Mutating a nanobody against a SpoU-type methyltransferase

The target is a tRNA/rRNA methyltransferase SpoU type domain-containing protein from Bacilli.

Target sequence: MTNHVVLYEPLMPANTGNIARTCAGTDTVLDLIEPLGFSLDDKHMKRAGLDYWDKVKINKHDSLEDFFSYIAS

Starting nanobody, numbered sequentially rather than by an antibody scheme: QVQLQESGGGLVQPGGSLRLSCAASGSIGSDDWVGWYRQAPGKQREPVAISLSEDRIWYAEPVKGRFTISRDNAQNKVYLQMNSLKPEDTAVYYCWLMRILLAGSSWGQGTQVTVSS

Backbone model:
Amino acid sequence: MTNHVVLYEPLMPANTGNIARTCAGTDTVLDLIEPLGFSLDDKHMKRAGLDYWDKVKINKHDSLEDFFSYIAS
Amino acid sequence: QVQLQESGGGLVQPGGSLRLSCAASGSIGSDDWVGWYRQAPGKQREPVAISLSEDRIWYAEPVKGRFTISRDNAQNKVYLQMNSLKPEDTAVYYCWLMRILLAGSSWGQGTQVTVSS
């Protein structure tokens, strides 16, 4: 069984990082839906204190509509 | 696991109206996403109207201005008011619920809406 956490329009990297750390520790997939208030590149995430980012399973969706279509497929 | 049951589908003439209801077997949290998808014959299931919260609603472009979603969290119900119906609205309509944290989707069995003269 794979657990998911869904975040829509996450604007604060630190809050997203705390959730991501929990997802990595619990083998939980993180679904992120644009717009994001931050960049996902490694340097930006490390500067925001998110050292575990590369260990988190992440699905990024470009819009709500893309996410809704993904769920239906 | 929440069970969803739709009702209110039927046969209606173009320009007519229908109101779909969805009863959930468990609570609908204020931050849960609830709404409606539809599937026409030979097509993929598509999102129609999604309530992200009491104040945040998403509508697919073809239904904007004609359909209105509402939720009654106290009674665990979701509604879809469909006005100015067109033949292209003919489909099986599915109620959908997703828990945002530890997300899992629940689907109803579907209710048929047929718009025909």

All the structures and outcomes here are computed predictions, and none comes from an experiment.

1. The Leu102→Ile variant shows essentially unchanged predicted binding. In the nanobody's CDR3 loop, Leu102 rests against target Asn3, whereas isoleucine only grazes target Asn3 and His4. We keep the starting design.

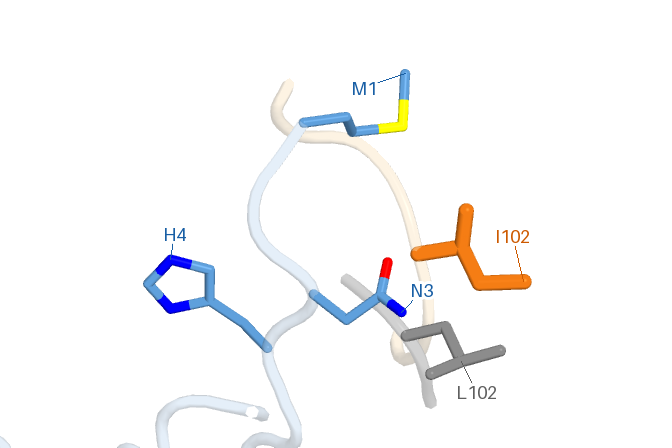
Leu102→Ile near target Met1, Asn3 and His4, with the old side chain gray, the new one orange and target residues blue. These views use one predicted model apiece and draw its polar contacts as dashes; only those that persist from model to model count as bonds in the text.

2. Ile100→Thr, Ala103→Gly and Ser105→Gln, all in CDR3: predicted binding improves over the starting design. Positions 100 and 105 hardly touch the target beforehand. Now Thr100 lies against target Val6 and pairs with it backbone to backbone, while Gln105 meets target Ile71 and hydrogen-bonds to its backbone. Gly103 gives up alanine's packing on target His4 but keeps the backbone bond. We cannot credit any one mutation, and all three go forward.

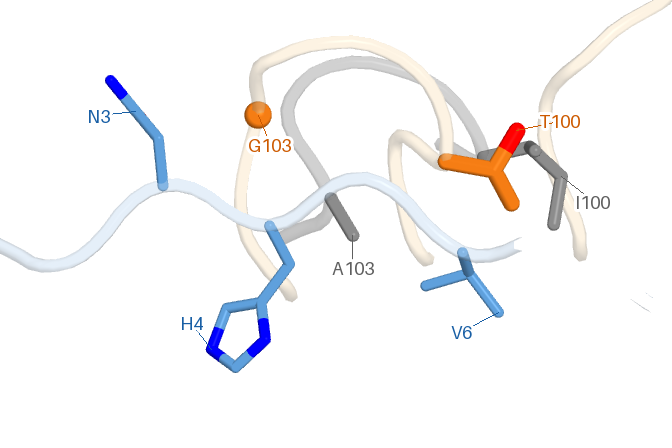
Ala103→Gly and Ile100→Thr beside target Asn3, His4 and Val6.

3. All told, the Leu101→Trp variant is predicted to bind the target more strongly. Leucine at this CDR3 position only brushes target His4 and Val5. Tryptophan settles against Val5 on a target strand and Ile19 on a helix, so its broad ring probably covers hydrophobic surface that leucine cannot reach. We keep Trp101.

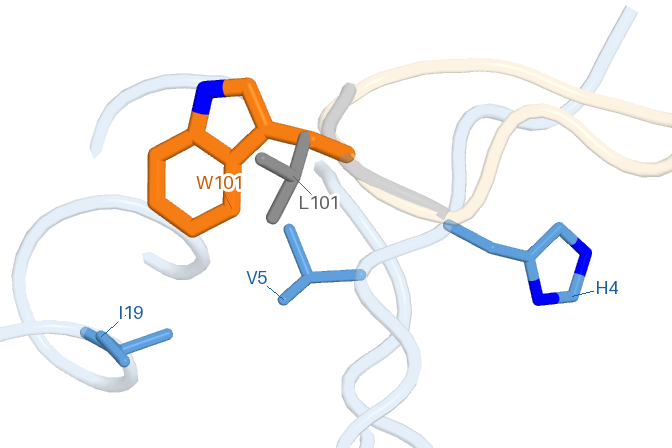
Leu101→Trp with target His4, Val5 and Ile19.

4. The Met98→Leu variant shows poorer predicted binding. Methionine, in CDR3, touches both His4 and Ile71 of the target, and leucine trades these for target Phe67. A flexible, unbranched chain may be better at bridging strand and helix. Met98 stays.

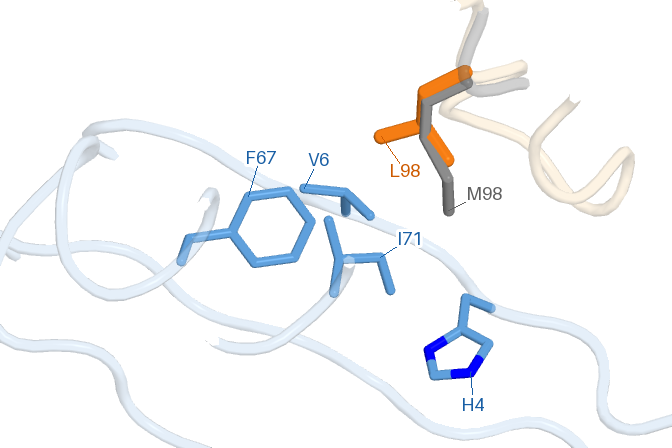
Met98→Leu among target His4, Val6, Phe67 and Ile71.

5. Trp33→Val: predicted binding deteriorates sharply versus the best design so far. This CDR1 tryptophan spans a hydrophobic patch made of target Val6, Tyr8, Ile33, Leu64, Phe67 and Phe68. Valine is presumably too small to cover it, although the variant cannot be placed reliably on the target, so its contacts are unknown. We keep Trp33.

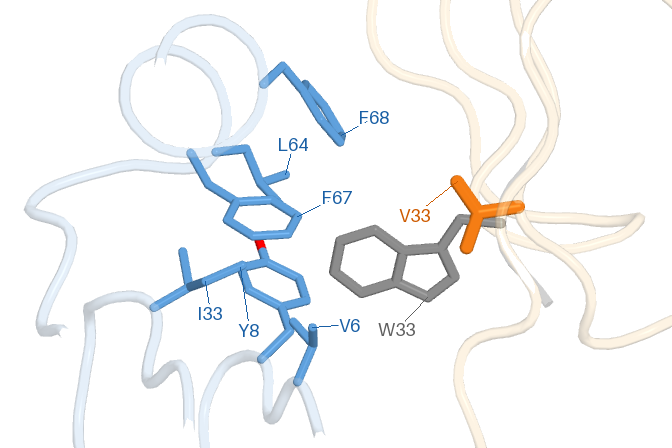
Trp33→Val facing target Val6, Tyr8, Ile33, Leu64, Phe67 and Phe68.

6. The Thr100→Asn variant is expected to bind the target far more weakly. Asparagine still hydrogen-bonds to the backbone of target Val6, but threonine's backbone pairing and packing are gone. Nearby, nanobody Leu102 loses its backbone bond to target His4, which suggests that the loop sits less well along the target strand. Thr100 stays.

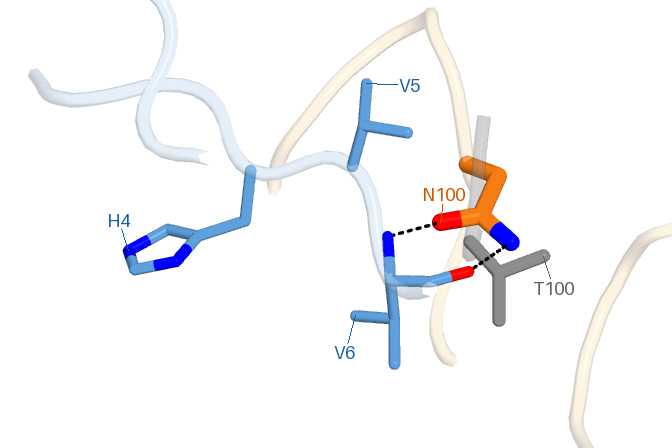
Thr100→Asn alongside target His4, Val5 and Val6.

7. The Leu102→His variant shows much poorer predicted binding. In the best design so far, leucine leans on target Val5 and Thr28. Histidine keeps the backbone bond to target His4 but loses both of those contacts, perhaps because its polar ring is a poor partner for their methyl groups. We set it aside.

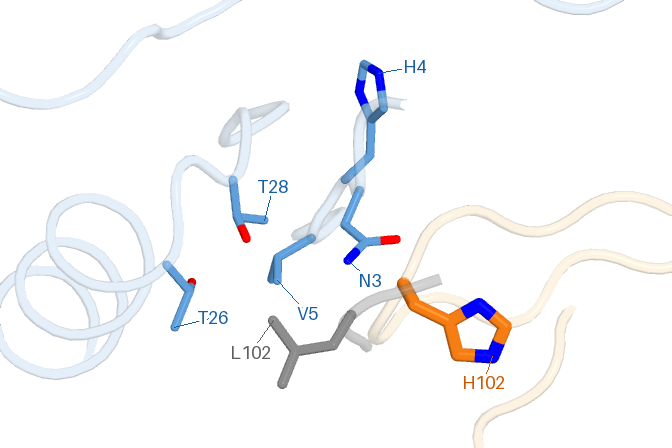
Leu102→His with target Asn3, His4, Val5, Thr26 and Thr28.

8. Trp33→Leu, Gly103→Ser and Gln105→Phe: computed binding falls far below that of the best design so far. The original residues engage the target's hydrophobic patch, His4 and Ile71, respectively. No trustworthy arrangement emerges for the new complex, so we can neither describe its contacts nor divide the blame. None of the three goes forward.

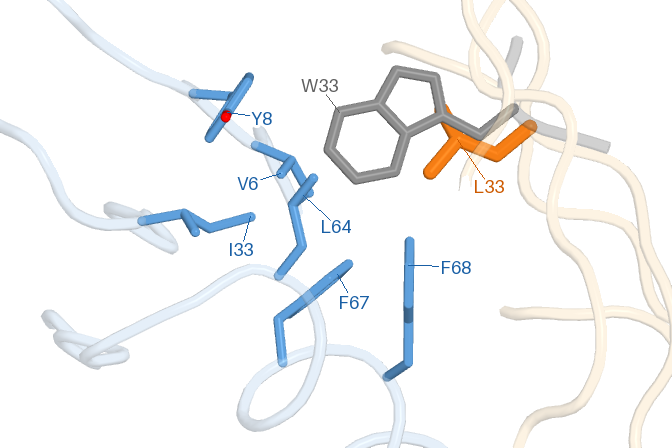
Trp33→Leu facing target Val6, Tyr8, Ile33, Leu64, Phe67 and Phe68.

9. All told, the Thr100→Ala variant is predicted to bind much more weakly. Where threonine holds target Val6, alanine makes no lasting contact, and nanobody Leu102 lets go of target His4 and Val5. Alanine has the same backbone groups, so threonine's side chain probably helps position them. We retain threonine.

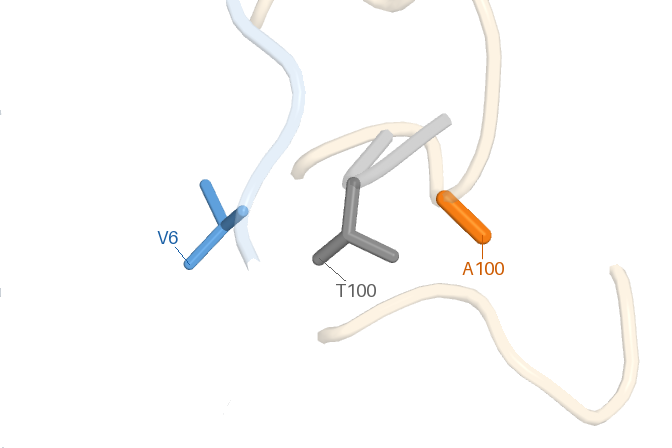
Thr100→Ala next to target Val6.

10. The Thr100→Gly variant shows far poorer modelled binding. Glycine merely skims target Val5 and Val6, and the backbone bonds from nanobody positions 100 and 102 both disappear. Lost packing and added flexibility may together loosen this stretch. Thr100 again stays.

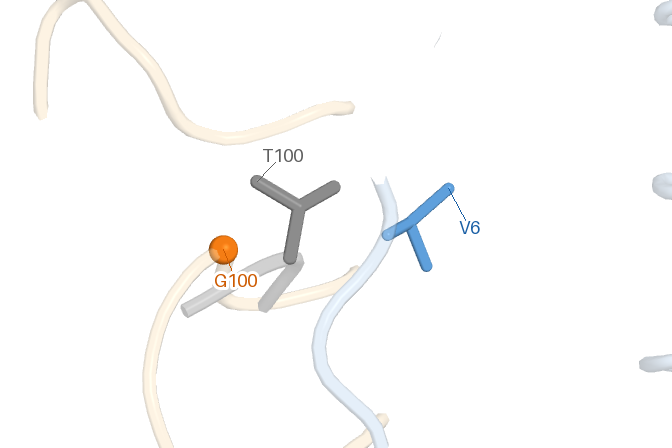
Thr100→Gly next to target Val6.

11. Ile50→Leu: predicted binding deteriorates greatly versus the best design so far. Either side chain at this CDR2 position touches target Phe68, so the direct contact does not explain it. Elsewhere, nanobody Trp58, Trp96 and Met98 lose target Leu64, Phe68 and Ile71, respectively, while the two chains' first residues come into contact. Moving the side chain's branch point may unsettle the packing along the helix. We keep Ile50.

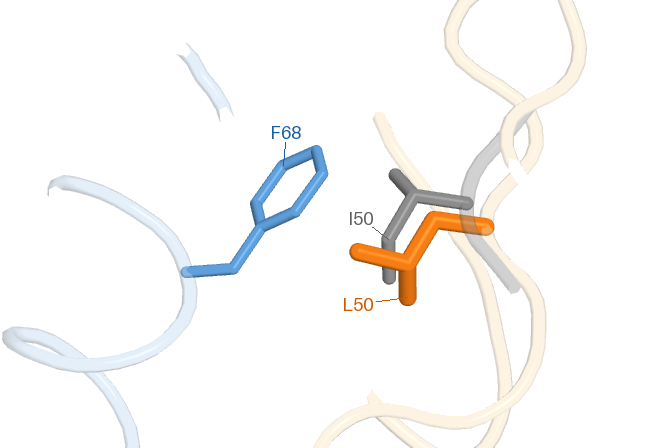
Ile50→Leu beside target Phe68.

12. The Gly103→Ser variant is expected to bind the target far more weakly. Serine keeps glycine's backbone bond to target His4, and even adds packing and another hydrogen bond there. But nanobody Leu102 comes away from target Val5 and Thr28, and nanobody Met98 swaps target His4 for Phe67. The local gain seems to come at the neighbors' expense, and Gly103 stays.

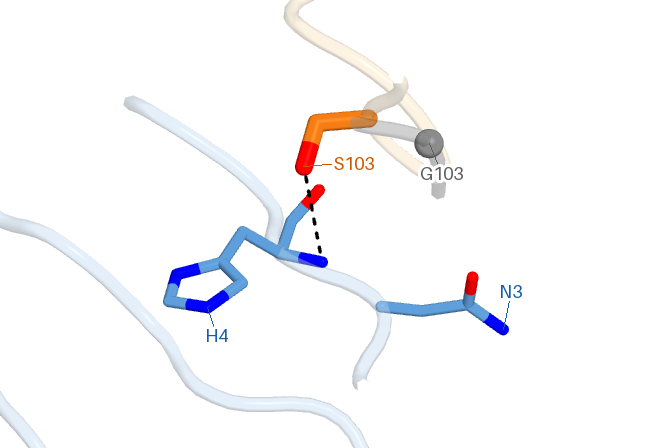
Gly103→Ser with target Asn3 and His4.

13. The Leu102→Val variant shows poorer predicted binding. Valine preserves the backbone bond to target His4 and the contact with Val5, but it is apparently too short to reach target Thr28. We do not carry it forward.

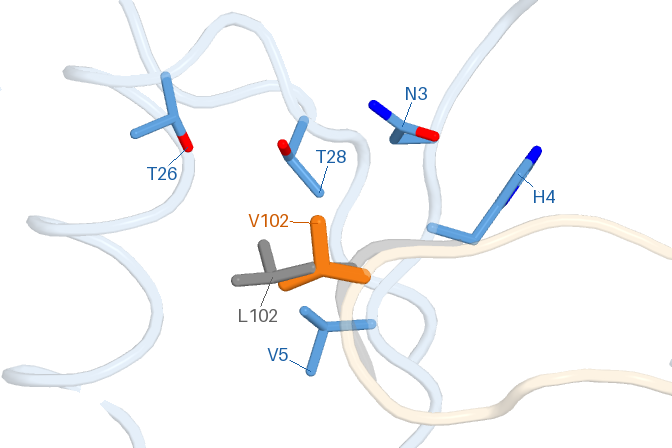
Leu102→Val with target Asn3, His4, Val5, Thr26 and Thr28.

14. Arg99→Phe: computed binding drops steeply versus the best design so far. Both residues at this CDR3 position scarcely touch target His4, and the only contact lost is between nanobody Met98 and target Ile71. The contacts do not account for so large an effect. Arg99 stays.

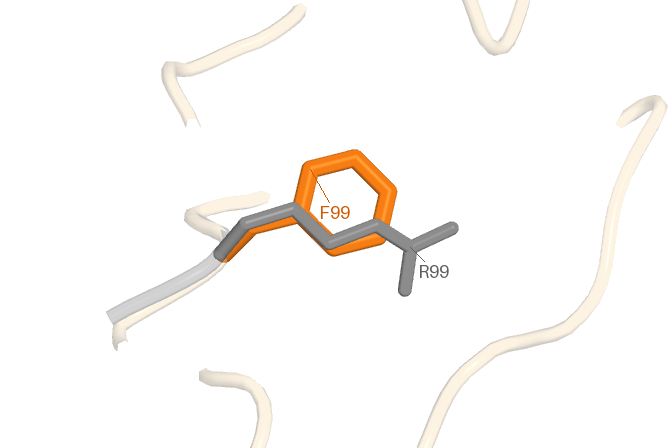
Arg99→Phe, with no target residue near enough to draw.

15. All told, the Leu102→Tyr variant is predicted to bind about as well as the best design so far. Tyrosine retains leucine's contacts with target His4, Val5 and Thr28 and extends to target Thr22. The extra reach brings no clear benefit, so we do not adopt it.

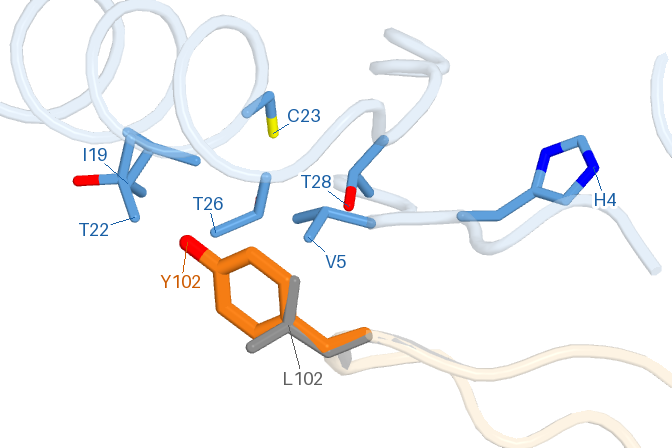
Leu102→Tyr among target His4, Val5, Ile19, Thr22, Cys23, Thr26 and Thr28.

16. The Leu102→Phe variant shows better predicted binding. Like tyrosine, phenylalanine adds target Thr22 while keeping His4, Val5 and Thr28, so the contacts alone do not separate the two rings. One possibility is that tyrosine pays a price for accommodating its hydroxyl, while phenylalanine gains the packing without that cost. Phe102 goes forward.

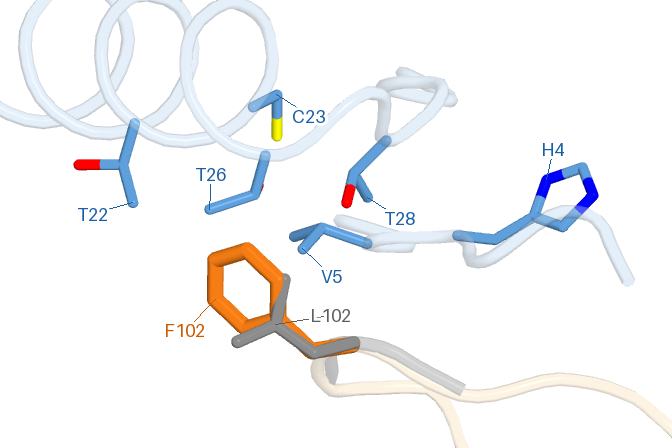
Leu102→Phe among target His4, Val5, Thr22, Cys23, Thr26 and Thr28.

17. Trp58→Tyr, Phe102→Ile and Gly103→Ser: predicted binding deteriorates sharply versus the best design so far. In CDR2, the smaller Tyr58 keeps target Phe68 but loses Leu64 and Glu65. Ile102 gives up phenylalanine's packing and backbone bond, only grazing target Asn3 and His4, while Ser103 presses against both. That serine is already unfavorable alone in variant 12, but we cannot assign shares here. We drop all three.

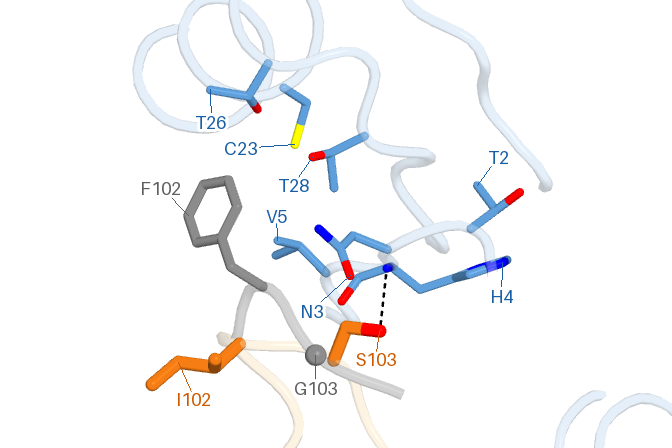
Phe102→Ile and Gly103→Ser near target Thr2, Asn3, His4, Val5, Cys23, Thr26 and Thr28.

18. The Leu52→Asn variant is expected to bind the target much more weakly. This CDR2 leucine nestles against target Tyr8 and Leu64, whereas asparagine finds no stable partner and several other contacts rearrange. The two residues are similar in size, so polarity is the likely problem on this hydrophobic surface. We keep Leu52.

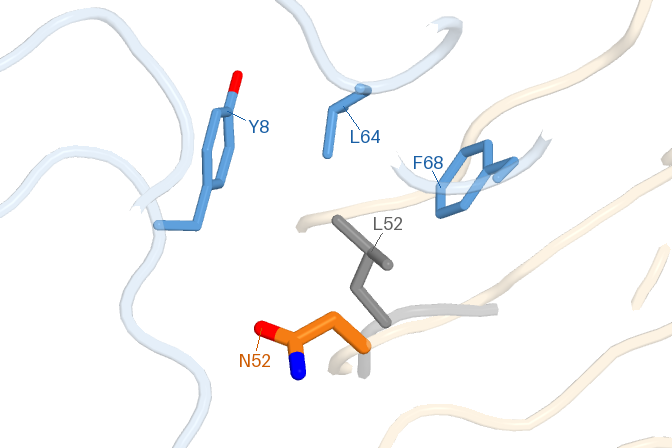
Leu52→Asn with target Tyr8, Leu64 and Phe68.

19. The Trp33→Phe variant shows poorer predicted binding. Phenylalanine holds on to target Val6, Phe67 and Phe68 but no longer reaches target Tyr8, Ile33 or Leu64. The loss is milder than with valine, which fits a single ring doing part of tryptophan's job. Trp33 stays.

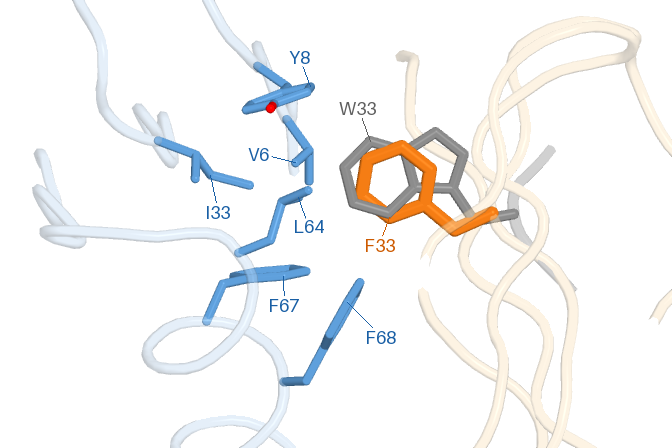
Trp33→Phe facing target Val6, Tyr8, Ile33, Leu64, Phe67 and Phe68.

The best design overall is variant 16, which carries Ile100→Thr, Leu101→Trp, Leu102→Phe, Ala103→Gly and Ser105→Gln. It is predicted to bind far better than the starting nanobody, with moderate confidence in the modelled interface.

Final sequence: QVQLQESGGGLVQPGGSLRLSCAASGSIGSDDWVGWYRQAPGKQREPVAISLSEDRIWYAEPVKGRFTISRDNAQNKVYLQMNSLKPEDTAVYYCWLMRTWFGGQSWGQGTQVTVSS

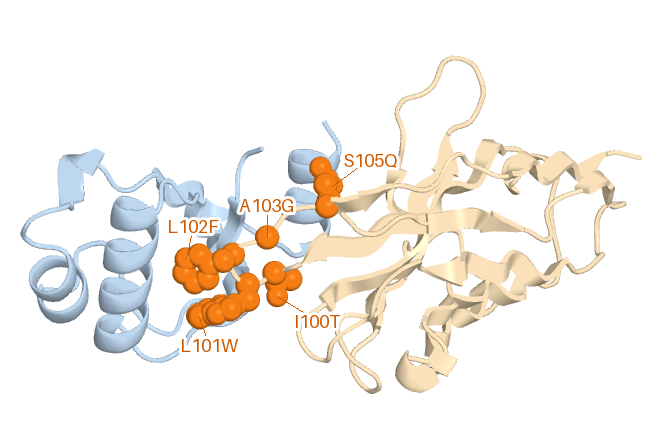
The final complex, with the target pale blue, the nanobody pale orange and the side chains that differ from the start as orange spheres.

So what does this target want from a binder? First, the predictions favor broad hydrophobic cover over target Val6, Tyr8 and the helix bearing Leu64, Phe67 and Phe68. On the nanobody, that means a large tryptophan at 33, supported by Ile50, Leu52 and Trp58. The flexible Met98 and the hydrogen-bonding Gln105 meet the same helix at target Ile71, though neither Gln105 nor Trp58 is tested alone.

Second, they favor a CDR3 that pairs its backbone with the target strand from His4 to Val6. The preferred nanobody residues are threonine at 100, tryptophan at 101 to reach target Ile19, a nonpolar phenylalanine at 102 against target Val5, Thr22 and Thr28, and glycine at 103.

Finally, the predictions argue against shrinking nanobody Trp33, replacing Thr100 with asparagine, alanine or glycine, and placing asparagine at 52, histidine or valine at 102, or serine at 103. Even conservative swaps to leucine at 50 and 98 are disfavored, as is phenylalanine at 99, a position that hardly touches the target.